# Designing an antibody Fv against a PepSY domain-containing protein

Target, a PepSY domain-containing protein from Rhizobiaceae: MPATRILASGAMLAALASPALADEINMTPAITKTLTAAIRANDFECPVAKMAWTKEPTARGSIFKVRCGPDDGTGDVFVFAYRVTLTPSERLIVEEWE

Starting Fv, numbered sequentially along each chain: VH: EVQLVESGGGLVQPGGSLRLSCAASGFTFSDYDMHWVRQAPGKGLEWVAATDPSTGSTTYADSVKGRFTISADTSKNTAYLQMNSLRAEDTAVYYCARDSIGLFGLIDYWGQGTLVTVSS VL: DIQMTQSPSSLSASVGDRVTITCRASQSVYNFLAWYQQKPGKAPKLLIYSALLLKSGVPSRFSGSRSGTDFTLTISSLQPEDFATYYCQQNYDGYTFGQGTKVEIK

Backbone model:
Amino acid sequence: MPATRILASGAMLAALASPALADEINMTPAITKTLTAAIRANDFECPVAKMAWTKEPTARGSIFKVRCGPDDGTGDVFVFAYRVTLTPSERLIVEEWE
Amino acid sequence: EVQLVESGGGLVQPGGSLRLSCAASGFTFSDYDMHWVRQAPGKGLEWVAATDPSTGSTTYADSVKGRFTISADTSKNTAYLQMNSLRAEDTAVYYCARDSIGLFGLIDYWGQGTLVTVSS
Amino acid sequence: DIQMTQSPSSLSASVGDRVTITCRASQSVYNFLAWYQQKPGKAPKLLIYSALLLKSGVPSRFSGSRSGTDFTLTISSLQPEDFATYYCQQNYDGYTFGQGTKVEIK
């Protein structure tokens, strides 16, 4: 298992810089639950989804960038993110975001 | 084939109670959120309540909080809506529905509905 | 509490017409919006999810669009089977439906 580092406060500020084409979602309990469950169901490490960004759906589907982090009530997030895609065939695909 | 069958509707006086049932088949019941949505005669759709059968988590529309209770019994593949303190404005066809992927509004399977009439 | 204001309440149209129905959210719901079709005496049918994505089996004459908090359902060439009532629903926070738009034969 690769060493997943938690972003420090300063690094978290840099990580909050949105991708060019996406809006940061104000997380709700339902969104947190659904994204966390989807990422875990695909055997990725996600104690809890903490941040997410979305953009306009395309021919590839509806795409979310998600940062998970420890389930500790903090704003701390892992150093890398996941891509959660709802495809036009109505399936969820989860990948590492680069 | 996914099927949802509502039952338990009927005529009830104001202040009364009814329990609706939604029997589900053709899918793994605990994998999907279940919803109740109602429609008064000649009116639009109104979301009522949702539950996650795997956790027992629930949410309610403000119009029914404190009066209605949604639940699910995974051993019977059945969702329920307990309706107490019924009022005339609760008169509606009540649908149960399956939420295939809640984040994306995929409420894609609906039952036939059961009519509840609240009248003196 | 997120309100969904749908317009028009009803419209009359002929087979072949282009029909546009709008829905406005009282706050940002991002792309968490769905469109449903309902015929009399039947349960609703999901048409569009994620504001723009077509449910499998739904004809390609149906499309959705978003501009900020304004959402549009378009039927590019109305068919006889499309005379129905259409509802938007947000599912960002809660599950609020618009009040519906009845599409009638002219």

Every structure and binding effect described here is a computed prediction, not a measurement.

## VL Phe32 to Leu and Tyr92 to Gly

Q: The starting design is the current lead. VL Phe32 packs against target Ile25, Ile31 and Phe64, while VL Tyr92 contacts target Thr28 and Ile31 and hydrogen-bonds to the Asn26 backbone. True or false: with Leu32 and Gly92, predicted binding falls below the current lead's.

A: True, far below. Both replacements only graze the target, and that hydrogen bond disappears. Removing both rings probably leaves this hydrophobic patch poorly covered.

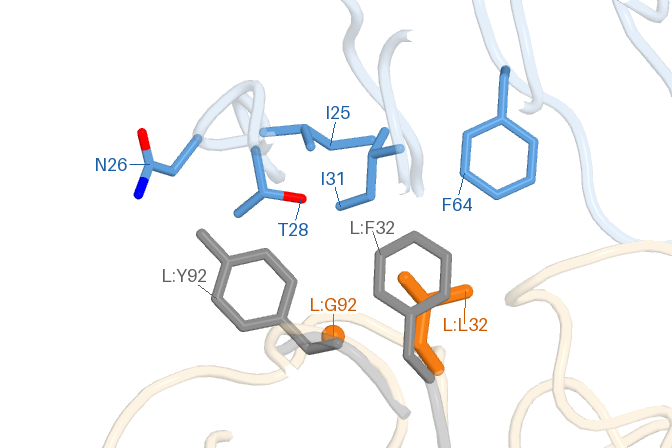
VL Phe32 to Leu and Tyr92 to Gly near target Ile25, Asn26, Ile31 and Phe64, with old side chains gray, new ones orange and target residues blue. Dashes in these pictures mark polar contacts in a single prediction; some don't hold up in repeat predictions, and the text doesn't count them.

## VL Tyr49 to Lys

Q: This framework tyrosine lies against target Leu86 and Glu90 and hydrogen-bonds to the Thr87 backbone. Is lysine predicted to be a gain-of-affinity mutation?

A: No, predicted affinity drops. Lys49 forms a salt bridge with target Glu90 but gives up Leu86 and Thr87. An exposed ion pair apparently cannot repay the lost packing and hydrogen bond.

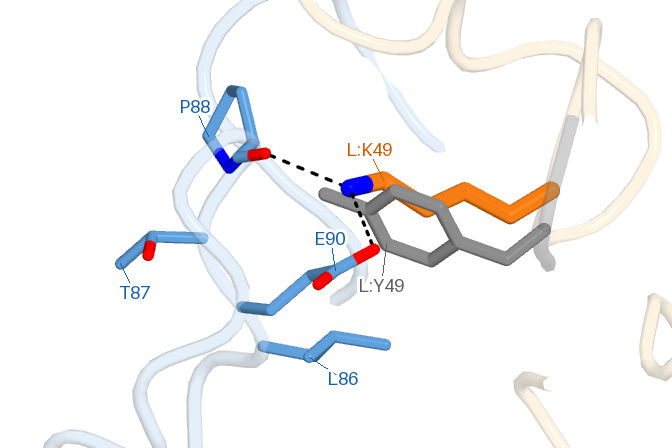
VL Tyr49 to Lys beside target Leu86, Thr87 and Glu90.

## VH Phe104 to Leu and VL Tyr92 to Asp

Q: VH Phe104, in CDR-H3, rests on target Phe64, Leu86 and Leu92, and VL Tyr92 on target Thr28 and Ile31. Does modelled binding survive Leu104 and Asp92 intact?

A: No, it weakens greatly, and no reliable pose emerges. Shrinking one hydrophobic anchor while charging another is a plausible cause.

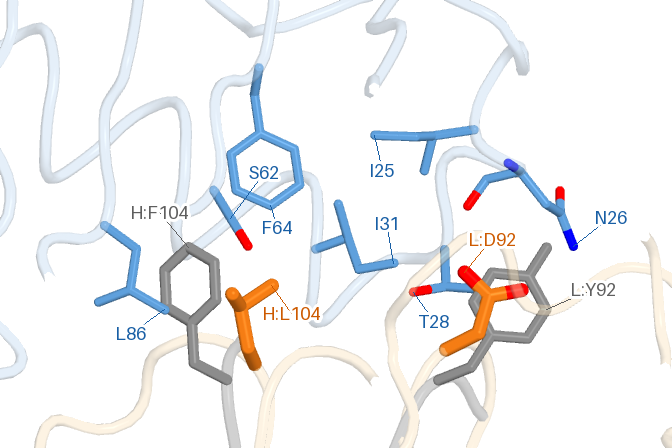
VH Phe104 to Leu and VL Tyr92 to Asp near target Ile31, Phe64 and Leu86.

## VL Leu52 to Glu and Leu54 to Phe

Q: In CDR-L2, Leu52 contacts target Pro57, and Leu54 just brushes target Pro88 and Glu90. Up, down or flat: predicted binding with Glu52 and Phe54?

A: Sharply down. Neither new residue makes much contact, and VL Ser56 loses its hydrogen bonds to target Glu90. Glutamate is probably a poor partner for proline, especially near the target's acidic Glu56, though Phe54 may share the blame.

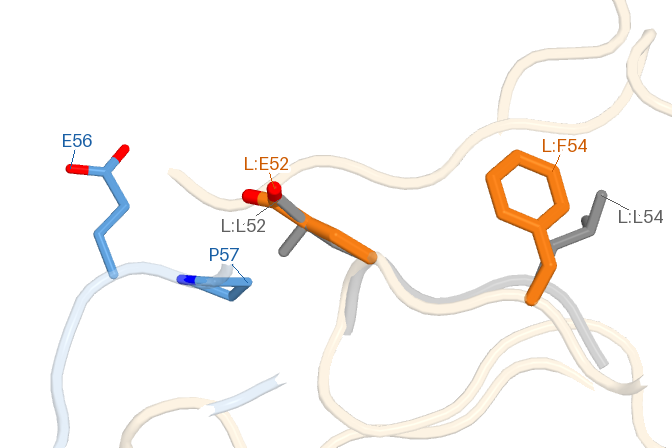
VL Leu52 to Glu and Leu54 to Phe, with target Glu56 and Pro57.

## VL Leu54 to Tyr

Q: VL Leu54 sits at the fringe, near target Pro88 and Glu90. How does tyrosine affect the computed thermodynamic favourability of binding?

A: It goes down. Tyr54 hardly reaches the target, VL Leu53 slips off target Pro57 and Ser62, and VH Asp108 ends up near the like-charged target Glu90. A ring here may disturb its neighbours without adding contact.

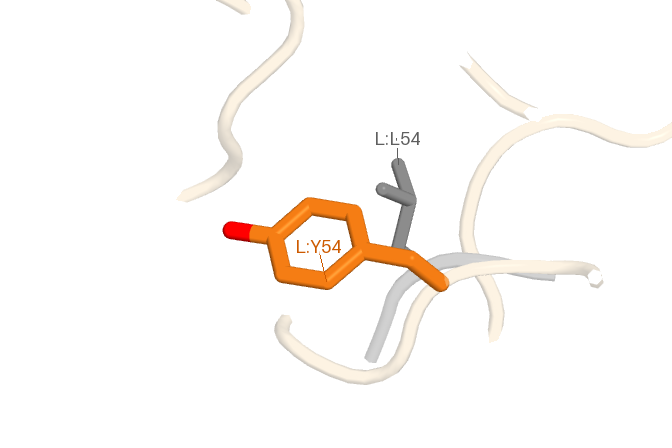
VL Leu54 to Tyr, with no target residue close enough to draw.

## VH Phe104 to Leu, VL Leu53 to Asn and Tyr92 to Ser

Q: VH Phe104 and VL Tyr92 cover hydrophobic target residues, including Phe64 and Ile31 respectively, and VL Leu53 contacts target Pro57, Gly61 and Ser62. Consider Leu104, Asn53 and Ser92. Do they raise, lower or preserve predicted binding?

A: They lower it. Leu104, Asn53 and Ser92 hydrogen-bond to target Thr34, Thr87 and Thr28 respectively, but CDR-H3 loses packing on target Ile31 and Leu92. The new bonds seem not to compensate for the lost nonpolar bulk.

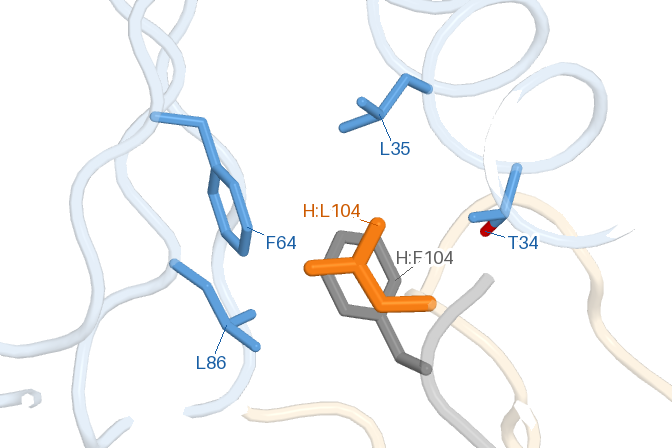
VH Phe104 to Leu near target Thr34, Leu35, Phe64 and Leu86, with the old binder laid onto the new pose.

## VH Asp52 to Ser, VL Phe32 to Trp and Ser50 to Asp

Q: VH Asp52 forms a salt bridge with target Lys33, VL Phe32 covers target Ile25, Ile31 and Phe64, and VL Ser50 skims target Pro57, Ser62 and Leu86. True or false: with Ser52, Trp32 and Asp50, expected binding no longer matches the current lead's.

A: True, it is far weaker, with no dependable pose. A lost salt bridge, an oversized ring or a buried charge could each be responsible.

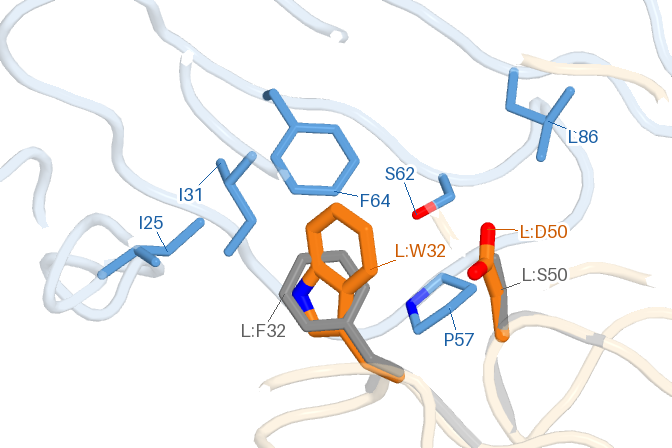
VL Phe32 to Trp and Ser50 to Asp near target Ile31, Ser62 and Phe64, with the mutant laid onto the earlier pose.

## VL Asn31 to Gln

Q: This CDR-L1 asparagine touches target Pro57 and hydrogen-bonds to the Lys55 backbone. Is glutamine a gain-of-affinity mutation in the model?

A: Yes, predicted affinity improves, and this mutant becomes the current lead. Gln31 hydrogen-bonds to target Thr54 and Ser62 and packs against Thr54, Pro57 and Phe64, while VL Arg66 gains a salt bridge with target Glu56. The extra methylene probably lets the amide reach those strand residues.

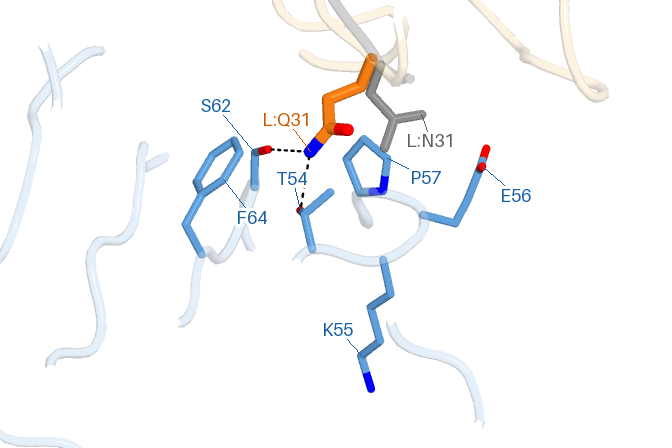
VL Asn31 to Gln among target Thr54, Lys55, Pro57, Ser62 and Phe64.

## VH Ile101 to Phe

Q: VH Ile101, in CDR-H3, leans on target Leu92. Does predicted binding survive phenylalanine intact?

A: No, it weakens greatly. Phe101 touches target Leu86 and Glu90 as well as Leu92, so the contacts do not explain the loss.

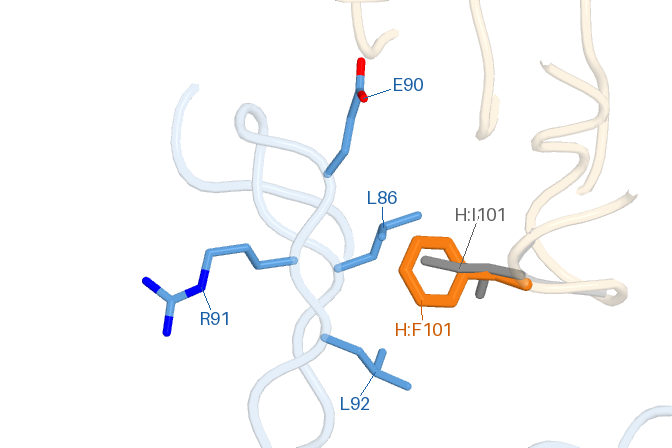
VH Ile101 to Phe beside target Leu86, Glu90 and Leu92.

## VL Tyr30 to Leu, Leu52 to Phe and Tyr92 to Phe

Q: VL Tyr30 contacts target Asp23 and Ile25 and hydrogen-bonds to the Glu24 and Asn26 backbones. VL Tyr92 also bonds to that Asn26, and VL Leu52 touches target Pro57. Up, down or flat: modelled binding with Leu30, Phe52 and Phe92?

A: Far down, without a trustworthy pose. Losing both hydroxyls may release the target's backbone, although Phe52 could contribute too.

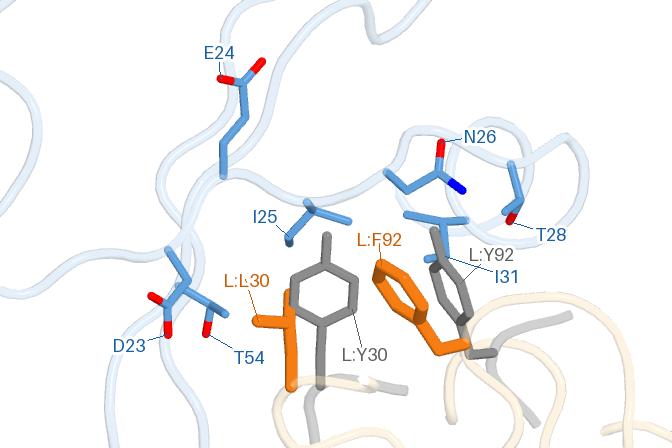
VL Tyr30 to Leu and Tyr92 to Phe near target Glu24, Ile25, Asn26 and Ile31.

## VH Gly102 to Asp and VL Leu53 to Met

Q: VH Gly102 has no consistent target contact, and VL Leu53 now touches target Gly61 and Leu86. How do Asp102 and Met53 affect the predicted favourability of binding?

A: It goes up, and the current lead takes on both mutations. Asp102 contacts target Leu92, Met53 spans target Gly61 and Pro88, and VH Ile101 moves from Leu92 to Lys33 and Thr34 on the target's helix. Either a reseated CDR-H3 or methionine's flexible reach could explain the gain.

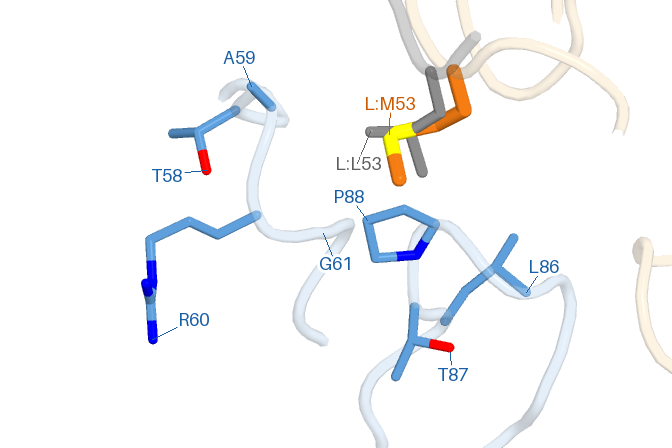
VL Leu53 to Met near target Gly61, Leu86 and Pro88.

## VH Asp33 to Thr

Q: VH Asp33, in CDR-H1, forms a salt bridge with target Lys33. Consider threonine. Does it raise, lower or preserve expected binding?

A: It lowers it. Thr33 makes no lasting contact, and VH Asp102 leaves target Leu92. The lost charge pairing is the likely cause.

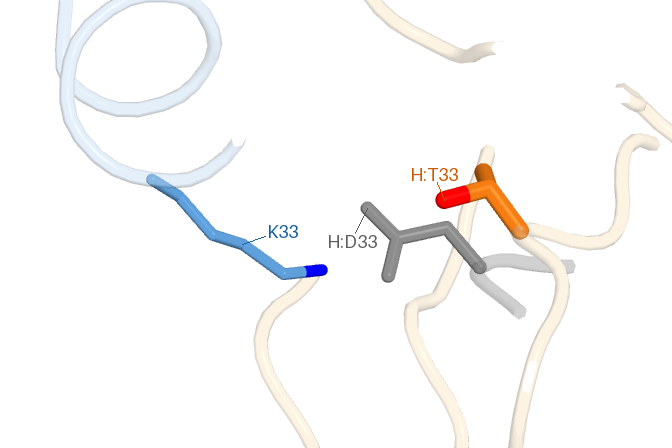
VH Asp33 to Thr beside target Lys33.

## VH Ile101 to Phe, Asp108 to Gln and VL Gln31 to Tyr

Q: VH Ile101 contacts target Lys33 and Thr34, VH Asp108 has no stable partner, and VL Gln31 touches target Pro57 and hydrogen-bonds to Thr54 and Ser62. True or false: with Phe101, Gln108 and Tyr31, predicted binding falls below the current lead's.

A: False; it improves, and all three mutations enter the current lead. Phe101 packs against target Thr34, Ala37 and Leu92, Tyr31 lies along target Lys55, Glu56 and Pro57, and VH Asp102 hydrogen-bonds to the target's Leu92 backbone. Gln108 grazes target Glu90, perhaps easing repulsion. Phe101 fared badly before, so its effect probably depends on its neighbours, and no single mutation can be credited.

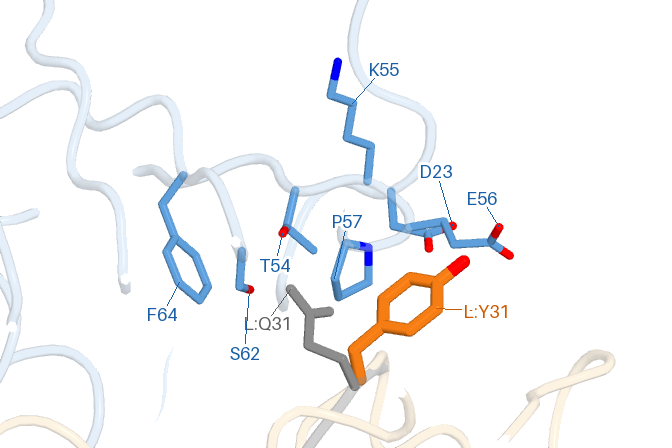
VL Gln31 to Tyr near target Thr54, Lys55, Glu56, Pro57 and Ser62.

## VH Phe104 to Ile, VL Phe32 to Tyr and Tyr92 to Met

Q: VH Phe104 now rests on target Thr34, Leu35 and Phe64. VL Phe32 covers target Ile25, Ile31 and Phe64, and VL Tyr92 holds target Asn26, Thr28 and Ile31. Are Ile104, Tyr32 and Met92 together predicted to gain affinity?

A: No, predicted affinity falls steeply, and no convincing pose remains. Removing two rings and adding a hydroxyl to the third probably spoils the hydrophobic fit.

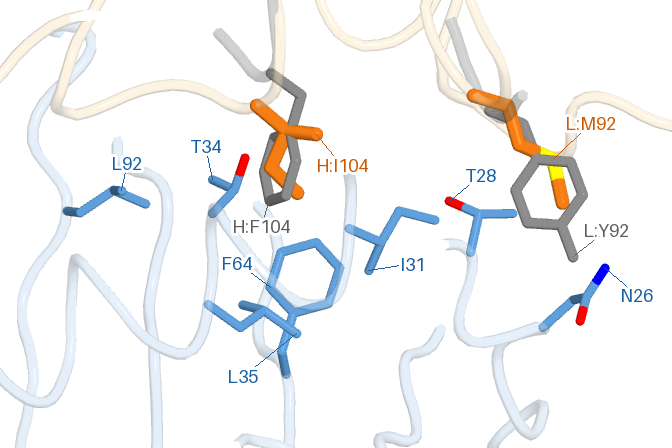
VH Phe104 to Ile and VL Tyr92 to Met near target Asn26, Ile31, Leu35 and Phe64.

## VL Tyr31 to Glu and Tyr49 to Asp

Q: VL Tyr31 lines target Lys55, Glu56 and Pro57, and VL Tyr49 contacts target Leu86, Thr87 and Glu90. Does computed binding survive Glu31 and Asp49 intact?

A: No, it weakens greatly, and the pose changes. Glu31 forms salt bridges with target Lys65 and Arg67, and Asp49 hydrogen-bonds to target Trp97. Lost ring packing and repulsion from target Glu56 and Glu90 probably disfavour the original pose.

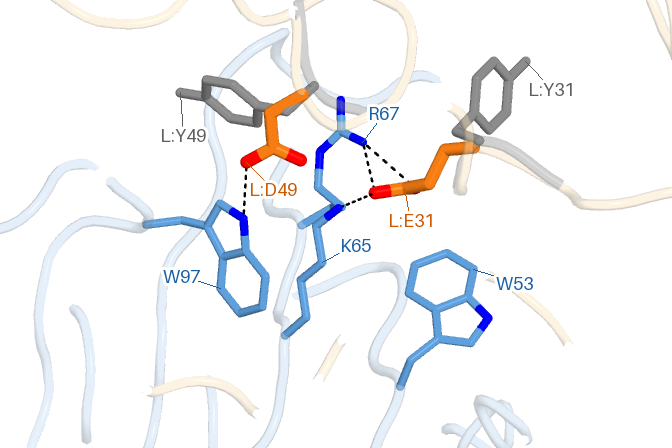
VL Tyr31 to Glu and Tyr49 to Asp near target Lys65, Arg67 and Trp97, with the old binder laid onto the new pose.

## What this target wants from a binder

The best design carries VH Ile101 to Phe, Gly102 to Asp and Asp108 to Gln, with VL Asn31 to Tyr and Leu53 to Met. It is predicted to bind far better than the start, with a confidently modelled interface.

Its sequence: VH: EVQLVESGGGLVQPGGSLRLSCAASGFTFSDYDMHWVRQAPGKGLEWVAATDPSTGSTTYADSVKGRFTISADTSKNTAYLQMNSLRAEDTAVYYCARDSFDLFGLIQYWGQGTLVTVSS VL: DIQMTQSPSSLSASVGDRVTITCRASQSVYYFLAWYQQKPGKAPKLLIYSALMLKSGVPSRFSGSRSGTDFTLTISSLQPEDFATYYCQQNYDGYTFGQGTKVEIK

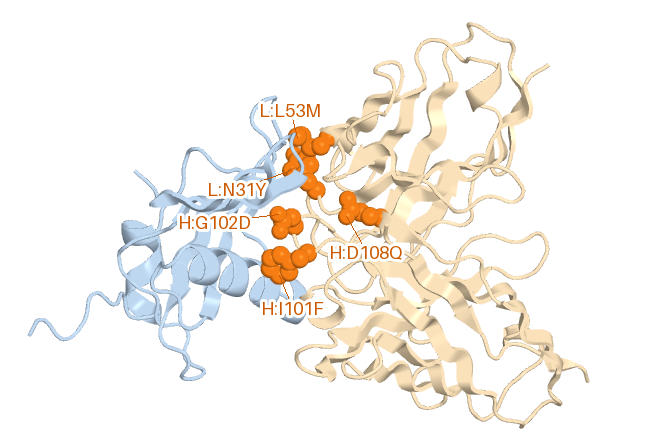
The final complex, with the target pale blue, the binder pale orange and side chains that differ from the start as orange spheres.

The predictions favour keeping VH Phe104, VL Phe32 and VL Tyr92 over the target's hydrophobic patch around Ile31 and Phe64, though these were only changed in combinations. They also favour tyrosines at VL 30 and 49, which both pack and hydrogen-bond to the target's backbone, and aspartates at VH 33 and 52 facing target Lys33.

At VL 31, a neutral side chain longer than asparagine suits the target's Lys55 to Pro57 loop. VL Met53 and VH Asp102 do well together, while VH Phe101 helps, if at all, only in the right surroundings.

The predictions argue against charges at VL 49, rings at VL 54 and, more tentatively, new acidic VL residues near target Glu56 or Glu90. Trading aromatic anchors for small polar residues is also disfavoured, even when new hydrogen bonds appear.